# Minibinder design review: a putative acetyltransferase from Inhella

Target sequence: MTIELCPARTADERACIEHLMQFFNYELSAWYPVRLAEHGLYTLRPKGPYWAEPRTQPFLLRVDGELAGFAVVDGECVEPARSRYNLGYFFLVRRFRGRGLARQALVQLLQALPGAWEIYYLARNAYAEHFWGPALSALPLVGLERQERVIDDEPSVWFRFETAVTPTGGAR

Starting binder sequence: MMDPEEILDEMMFEYLRLYRRYLEGKRNPEERAELIALLREILRFAEAHKNNDYYSRRRRRRLRWRLQQLQKEQEEDEQQ

The predicted pose of the binder on its target:
Amino acid sequence: MTIELCPARTADERACIEHLMQFFNYELSAWYPVRLAEHGLYTLRPKGPYWAEPRTQPFLLRVDGELAGFAVVDGECVEPARSRYNLGYFFLVRRFRGRGLARQALVQLLQALPGAWEIYYLARNAYAEHFWGPALSALPLVGLERQERVIDDEPSVWFRFETAVTPTGGAR
Amino acid sequence: MMDPEEILDEMMFEYLRLYRRYLEGKRNPEERAELIALLREILRFAEAHKNNDYYSRRRRRRLRWRLQQLQKEQEEDEQQ
């Protein structure tokens, strides 16, 4: 099985991500009080201006062509003077979990977007706590830093790191 | 009655348009002053009608940081 990182550029691809966010929010509801609206959809979602931000880079994840999840990289860093990328969303449907595919997708994200990264999650999210530390520690990252901090009034675990320098002949 | 979130979205789209112009126009001081004024208005509106969900808090944090950076640039230019 091979996971593919597909930039999401069209309105249909964005709508697909928004549909998958309902499942993301259902899982988030184990640790965060997300509200259902009367029509049965979670209301917690980014608004139109978020998608219009130049640094917001949405991706669909596909496994052998089958839709498998999504990721959104954005510029909403906790330390924006030091950091370029924040992983705002990272979601793999259950069918494809437990097979190393999330780690493959992470590697592809970091290769596509070299630089200084932040990743954080709610401290009480036991699934994220089990995944992120080991996944990041297994990669050749520069200056990998872990902190427990309150982010936007939520106790969180925060990681900052830089991708490894790749010789490029002097290009950015 | 207009939904406060719809009003905020409109203000945010205007902010994004002006910010792109400011960067493309080599950080013009008049455009910086417009951005500062608009960010102050956005933050005032957001605080008056505040939505305390995670994304709203995150957005306010980023806008406050941006406002601080633009104000710092303005003060630096005025001291020269």

All structures and outcomes here are computed predictions, and none has been tested by experiment.

## Trial 1: Positions 13 and 57

The binder takes leucine in place of Phe13 in helix 1 and asparagine in place of Arg57 in helix 3. Predicted binding is greatly weakened relative to the starting design, which remains the template.

Phe13 lies against target Gly48, Pro49 and Ala52. Arg57 hydrogen-bonds to the backbone of target Asp152 and forms salt bridges with neighbouring Asp153 and Glu154. Leucine offers less surface and asparagine no charge, so either could be responsible. The variant has no reliable placement on the target.

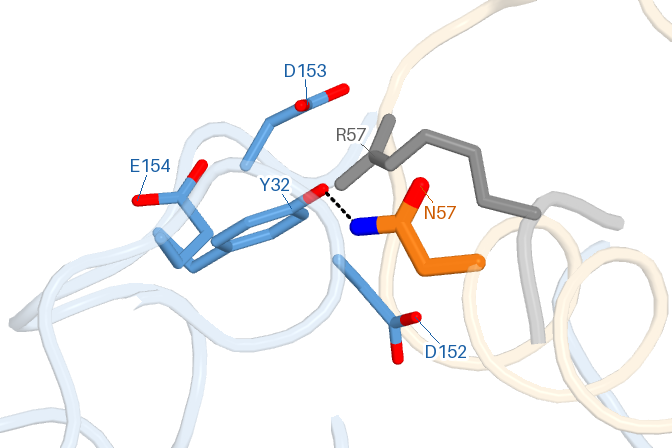
Asparagine (orange) in place of Arg57 (gray), with target Tyr32, Asp152, Asp153 and Glu154 (blue). Only one of the repeated predictions is pictured each time, with dashes for its possible hydrogen bonds; a bond that most other predictions lack is treated as absent in the text.

## Trial 2: Position 55

The prediction for phenylalanine in place of binder Tyr55, in helix 3, is essentially no change, and the template stays.

The ring still meets target Leu44, Arg45 and Tyr89, but loses its contact with Pro46 and its hydrogen bond to Tyr89. The tyrosine hydroxyl apparently adds little here.

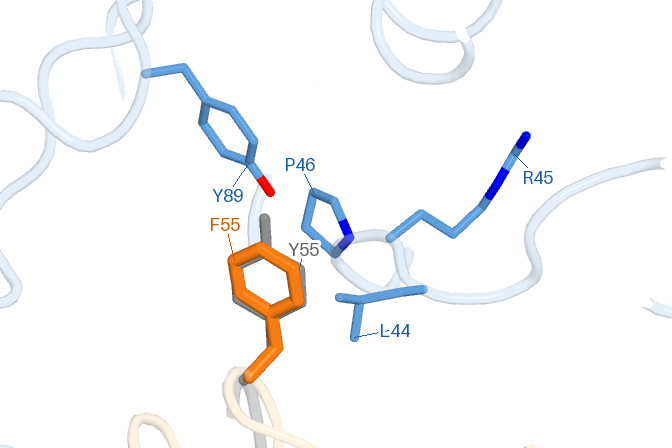
Phenylalanine in place of Tyr55, with target Leu44, Arg45, Pro46 and Tyr89.

## Trial 3: Positions 13 and 58

With tyrosine in place of Phe13 and glutamate in place of Arg58, the binder's recognition of the target is expected to deteriorate sharply. Neither is kept.

Arg58, in helix 3, pairs with target Asp74 and rests against Glu76 and Asp152. Glutamate would plausibly be repelled there, but the complex is too uncertain to show this, and the added hydroxyl at position 13 may also contribute.

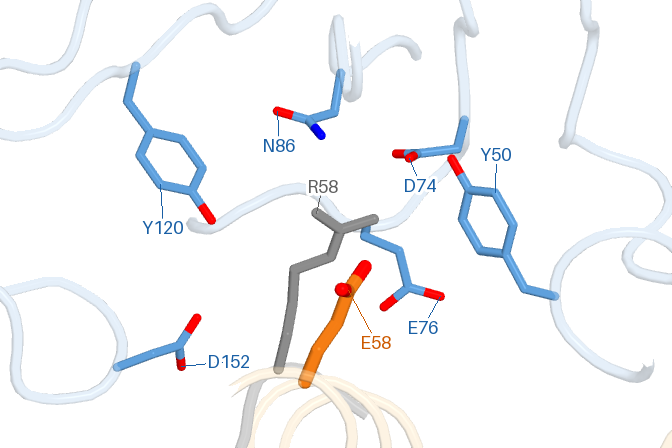
Glutamate in place of Arg58, overlaid on the template's pose, with target Asp74, Glu76 and Asp152.

## Trial 4: Positions 13, 53 and 57

Calculations indicate that leucine in place of Phe13, proline in place of Asp53 and leucine in place of Arg57 strongly disfavor complex formation. The template stands.

Binder Asp53 touches target Leu44 from a loop, which proline could distort. The other replacements remove an aromatic ring and a positive charge. No dependable complex emerges, and the effects cannot be separated.

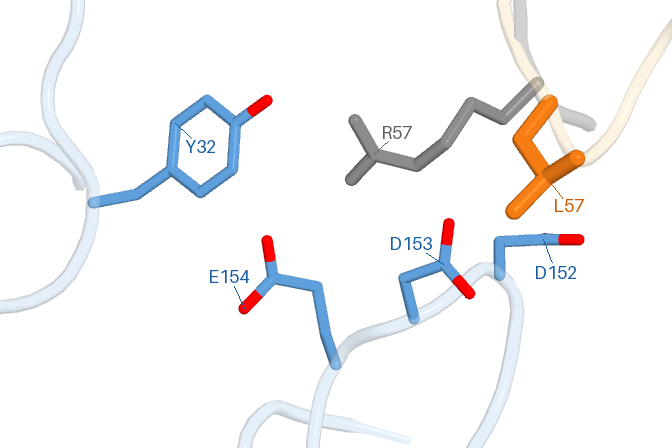
Leucine in place of Arg57, overlaid on the template's pose, with target Asp152, Asp153 and Glu154.

## Trial 5: Positions 57 and 61

Helix 3 takes methionine in place of Arg57 and glutamine in place of Arg61. Modelled binding is weakened relative to the template, so both are dropped.

Methionine still lies against target Asp152 and Asp153 but cannot form salt bridges. Arg61 bonds to the backbone of target Cys77, contacts Val78 and pairs with Asp152, whereas glutamine only grazes Val78. Binder Tyr54 also loses its backbone hydrogen bond to target Tyr32. New bonds from binder Arg58 to target Tyr120 and Asp152 apparently fail to compensate.

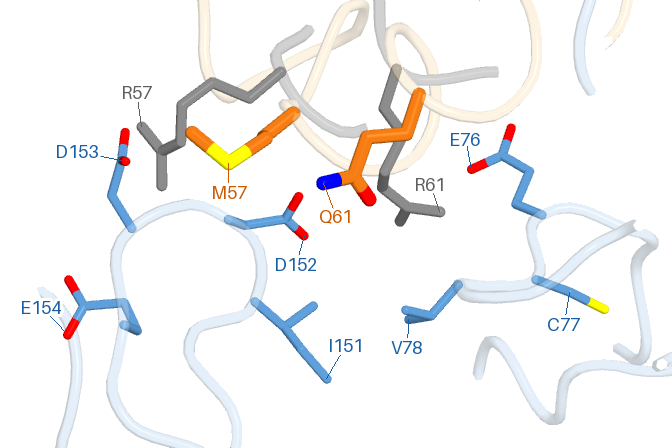
Methionine in place of Arg57 and glutamine in place of Arg61, with target Cys77, Val78, Asp152 and Asp153.

## Trial 6: Positions 16 and 57

The prediction for arginine in place of binder Leu16 and tryptophan in place of Arg57 is a large loss, leaving the template as it is.

Leu16, in helix 1, covers target Pro49, Ala52 and Glu53. Arginine may suit this partly nonpolar patch poorly, while tryptophan brings uncharged bulk to the target's acidic loop at Asp152. Both readings are tentative, as the variant's position is unresolved.

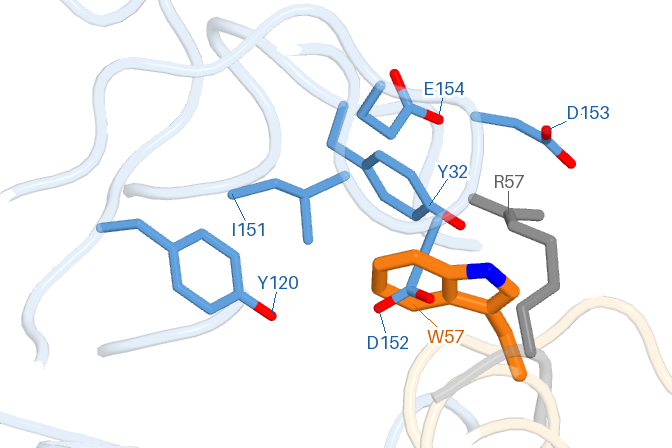
Tryptophan in place of Arg57, overlaid on the template's pose, with target Asp152, Asp153 and Glu154.

## Trial 7: Positions 54 and 61

Should helix 3 carry isoleucine in place of Tyr54 and tryptophan in place of Arg61, recognition is predicted to deteriorate severely. Both are set aside.

Tyr54 sits among target Tyr32, Tyr120 and Asp152, hydrogen-bonding to both tyrosines. Isoleucine lacks its broad ring, and tryptophan cannot reproduce the Arg61 salt bridge. Either could explain why no credible complex is found.

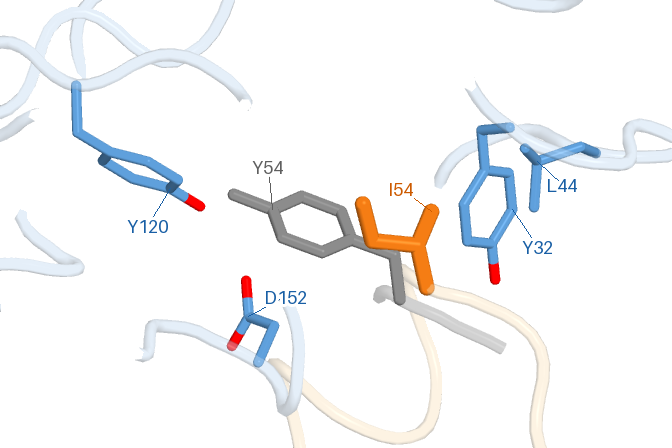
Isoleucine in place of Tyr54, with target Tyr32, Leu44, Tyr120 and Asp152.

## Trial 8: Positions 5 and 61

In the calculations, histidine in place of binder Glu5 and valine in place of Arg61 heavily disfavor the complex. The template is retained.

Glu5, in helix 1, only brushes target Lys47, so suspicion falls on valine, which is short, uncharged and poorly suited to helices. The trial does not isolate it, however, and yields no trustworthy contacts.

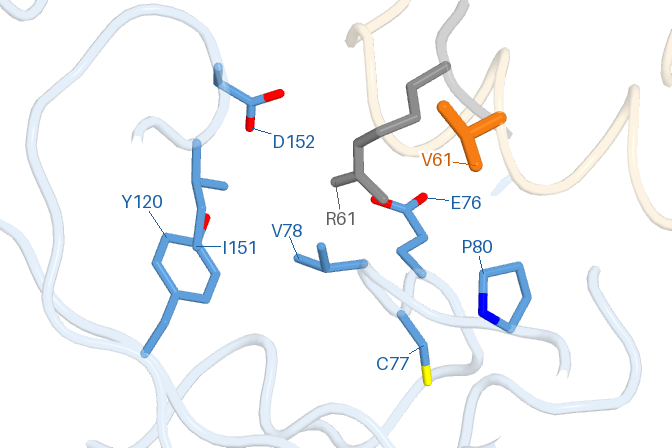
Valine in place of Arg61, with target Glu76, Cys77, Val78 and Asp152.

## Trial 9: Positions 13, 53 and 57

The binder takes leucine in place of Phe13 and tyrosine in place of both Asp53 and Arg57. Computed binding is far weaker than the template's, and nothing carries forward.

The binder again lacks a well-defined placement. As in trials 1 and 4, it gives up both the ring against target Pro49 and the charge beside target Asp153, suggesting a shared cause without showing which matters more.

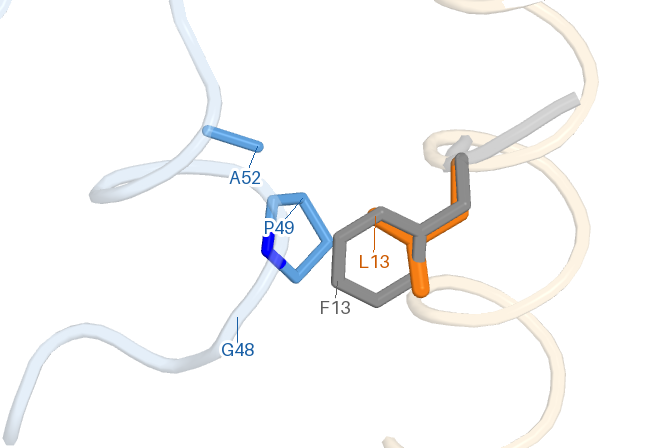
Leucine in place of Phe13, with target Gly48, Pro49 and Ala52.

## Trial 10: Positions 13 and 54

For lysine in place of both Phe13 and Tyr54 on the binder, the predicted result is a large loss. The template holds.

Flexible, charged chains probably substitute poorly for the rings that cover target Pro49 and Tyr32, although the modelled complex is too uncertain to say where the lysines go.

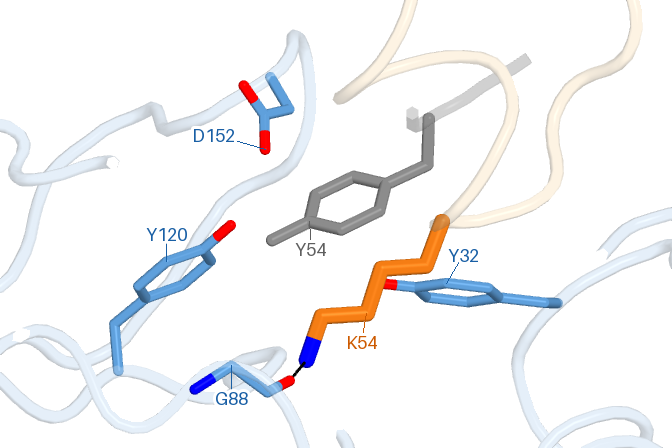
Lysine in place of Tyr54, with target Tyr32, Gly88, Tyr120 and Asp152.

## Trial 11: Position 61

With lysine in place of binder Arg61, recognition is expected to deteriorate drastically, so arginine stays.

The charge is preserved, yet no reliable binding arrangement remains. Arginine's branched guanidinium group may be what lets it engage the target's Cys77 backbone and Asp152 together. The contacts do not explain why trial 5, with glutamine here, suffers less.

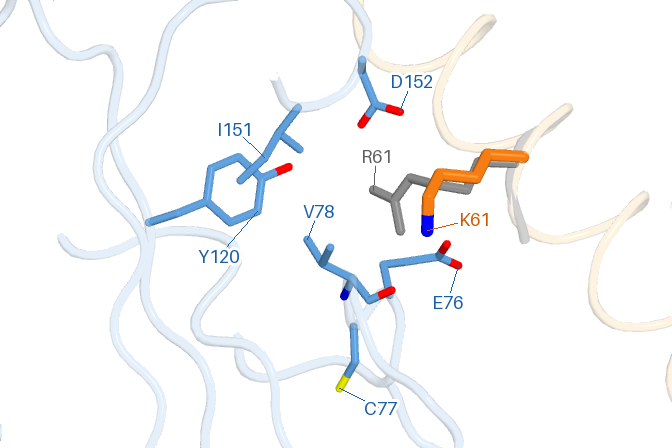
Lysine in place of Arg61, overlaid on the template's pose, with target Cys77, Val78 and Asp152.

## Trial 12: Position 20

Calculations indicate that lysine in place of binder Arg20, in helix 1, is roughly neutral toward complex formation. It is not adopted.

Arginine hardly reaches target Ala52 and lysine makes no lasting contact, so there seems little to lose at this edge of the interface.

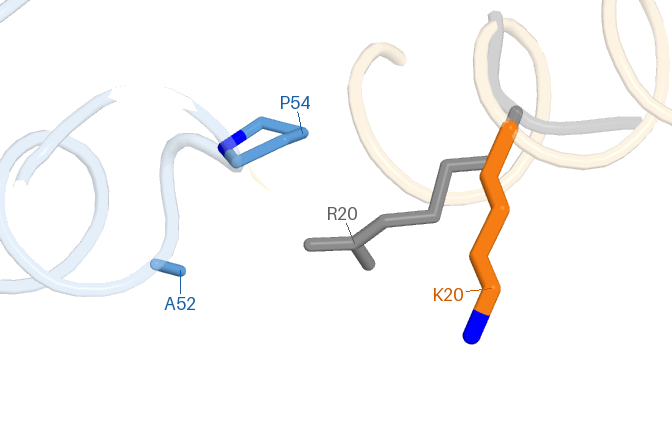
Lysine in place of Arg20, with target Ala52 and Pro54.

## Trial 13: Positions 55 and 57

Helix 3 takes glutamine in place of Tyr55 and lysine in place of Arg57. Predicted binding is greatly improved, and this variant becomes the template.

Glutamine keeps the contacts with target Leu44, Arg45 and Pro46 and the hydrogen bond to Tyr89, and adds a bond to the Arg45 backbone. Lysine retains the salt bridge with target Asp153, giving up the one with Glu154 and the bond to the Asp152 backbone. Meanwhile, binder Tyr54 leaves target Tyr120 for Leu28 and Leu44.

The extra backbone bond and the ring's more hydrophobic setting may explain the gain, but neither replacement is tested alone.

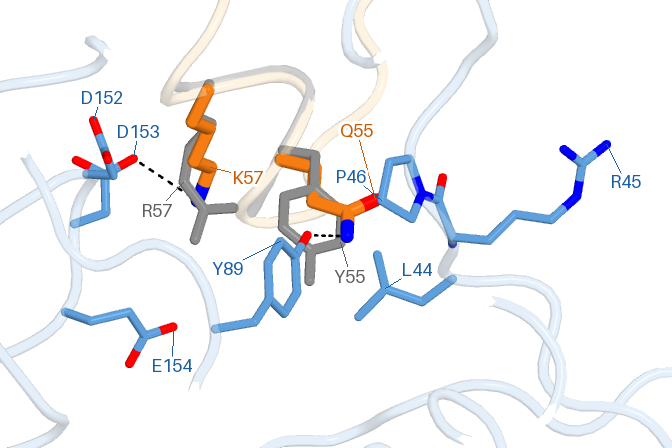
Glutamine in place of Tyr55 and lysine in place of Arg57, with target Leu44, Arg45, Tyr89, Asp152 and Asp153.

## Trial 14: Positions 5, 60 and 66

The prediction for aspartate in place of binder Glu5, asparagine in place of Arg60 and aspartate in place of Arg66 is a gain. All three enter the template.

Asp5 turns a marginal contact with target Lys47 into a salt bridge. Positions 60 and 66 have no stable target contact before or after, though removing their arginines might ease repulsion within helix 3. Elsewhere, binder Asn52 gains a backbone hydrogen bond to target Tyr32, Tyr54 meets target Tyr89, and Arg58 bonds to the backbone of target Gly88. No single replacement can be credited.

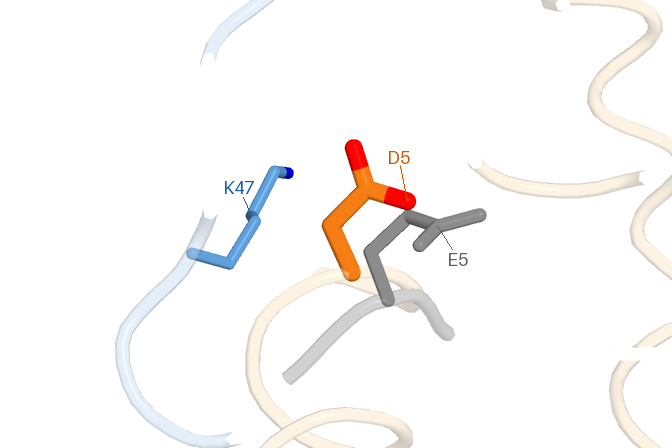
Aspartate in place of Glu5, with target Lys47.

## Trial 15: Position 15

Should helix 1 carry lysine in place of Tyr15, recognition is predicted to improve. The replacement joins the template.

Tyrosine has no consistent partner, whereas lysine forms a salt bridge with target Glu53. Binder Arg62 gives up its own bridge to that glutamate and its contact with target Glu76, bonding instead to the Gly75 backbone, while binder Arg58 settles against Glu76. The benefit probably reflects both the new charge pair and this rearrangement.

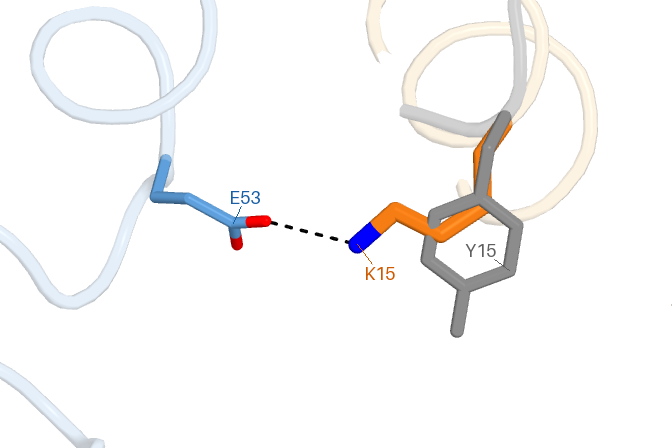
Lysine in place of Tyr15, with target Glu53.

## The resulting design

The best design comes from trial 15 and is predicted to bind far better than the start. It carries Asp5, Lys15, Gln55, Lys57, Asn60 and Asp66.

Final sequence: MMDPDEILDEMMFEKLRLYRRYLEGKRNPEERAELIALLREILRFAEAHKNNDYQSKRRNRRLRWDLQQLQKEQEEDEQQ

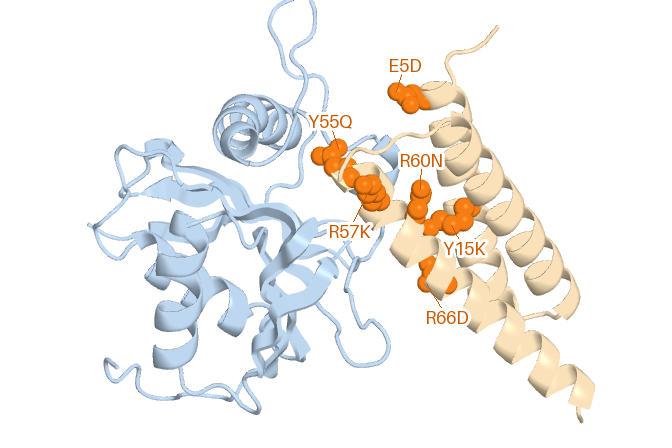
The final complex, with the target pale blue, the binder pale orange and side chains that differ from the start as orange spheres.

## What this target wants

The predictions favor positive side chains on helix 3 facing the target's acidic residues: Lys57 at target Asp153, Arg58 at target Asp74 and Glu76, and Arg61 at target Asp152 and the Glu76–Cys77 backbone. The case for Arg61 is the most direct, since even lysine fares badly there.

Beside these charges, they favor aromatic Tyr54 among target Leu28, Tyr32, Leu44 and Tyr89, and hydrogen-bonding Gln55 between target Arg45 and Tyr89. Binder Trp65 covers target Pro80 and Ala81 but is never varied.

On helix 1, they favor nonpolar Met12, Phe13 and Leu16 over the target helix around Pro49 and Ala52, with Asp5 and Lys15 pairing with target Lys47 and Glu53 respectively.

The predictions argue against replacing binder Arg61, neutralizing position 57, making 58 acidic, or exchanging Phe13, Leu16 or Tyr54. Except for Arg61, these cautions rest entirely on combined replacements.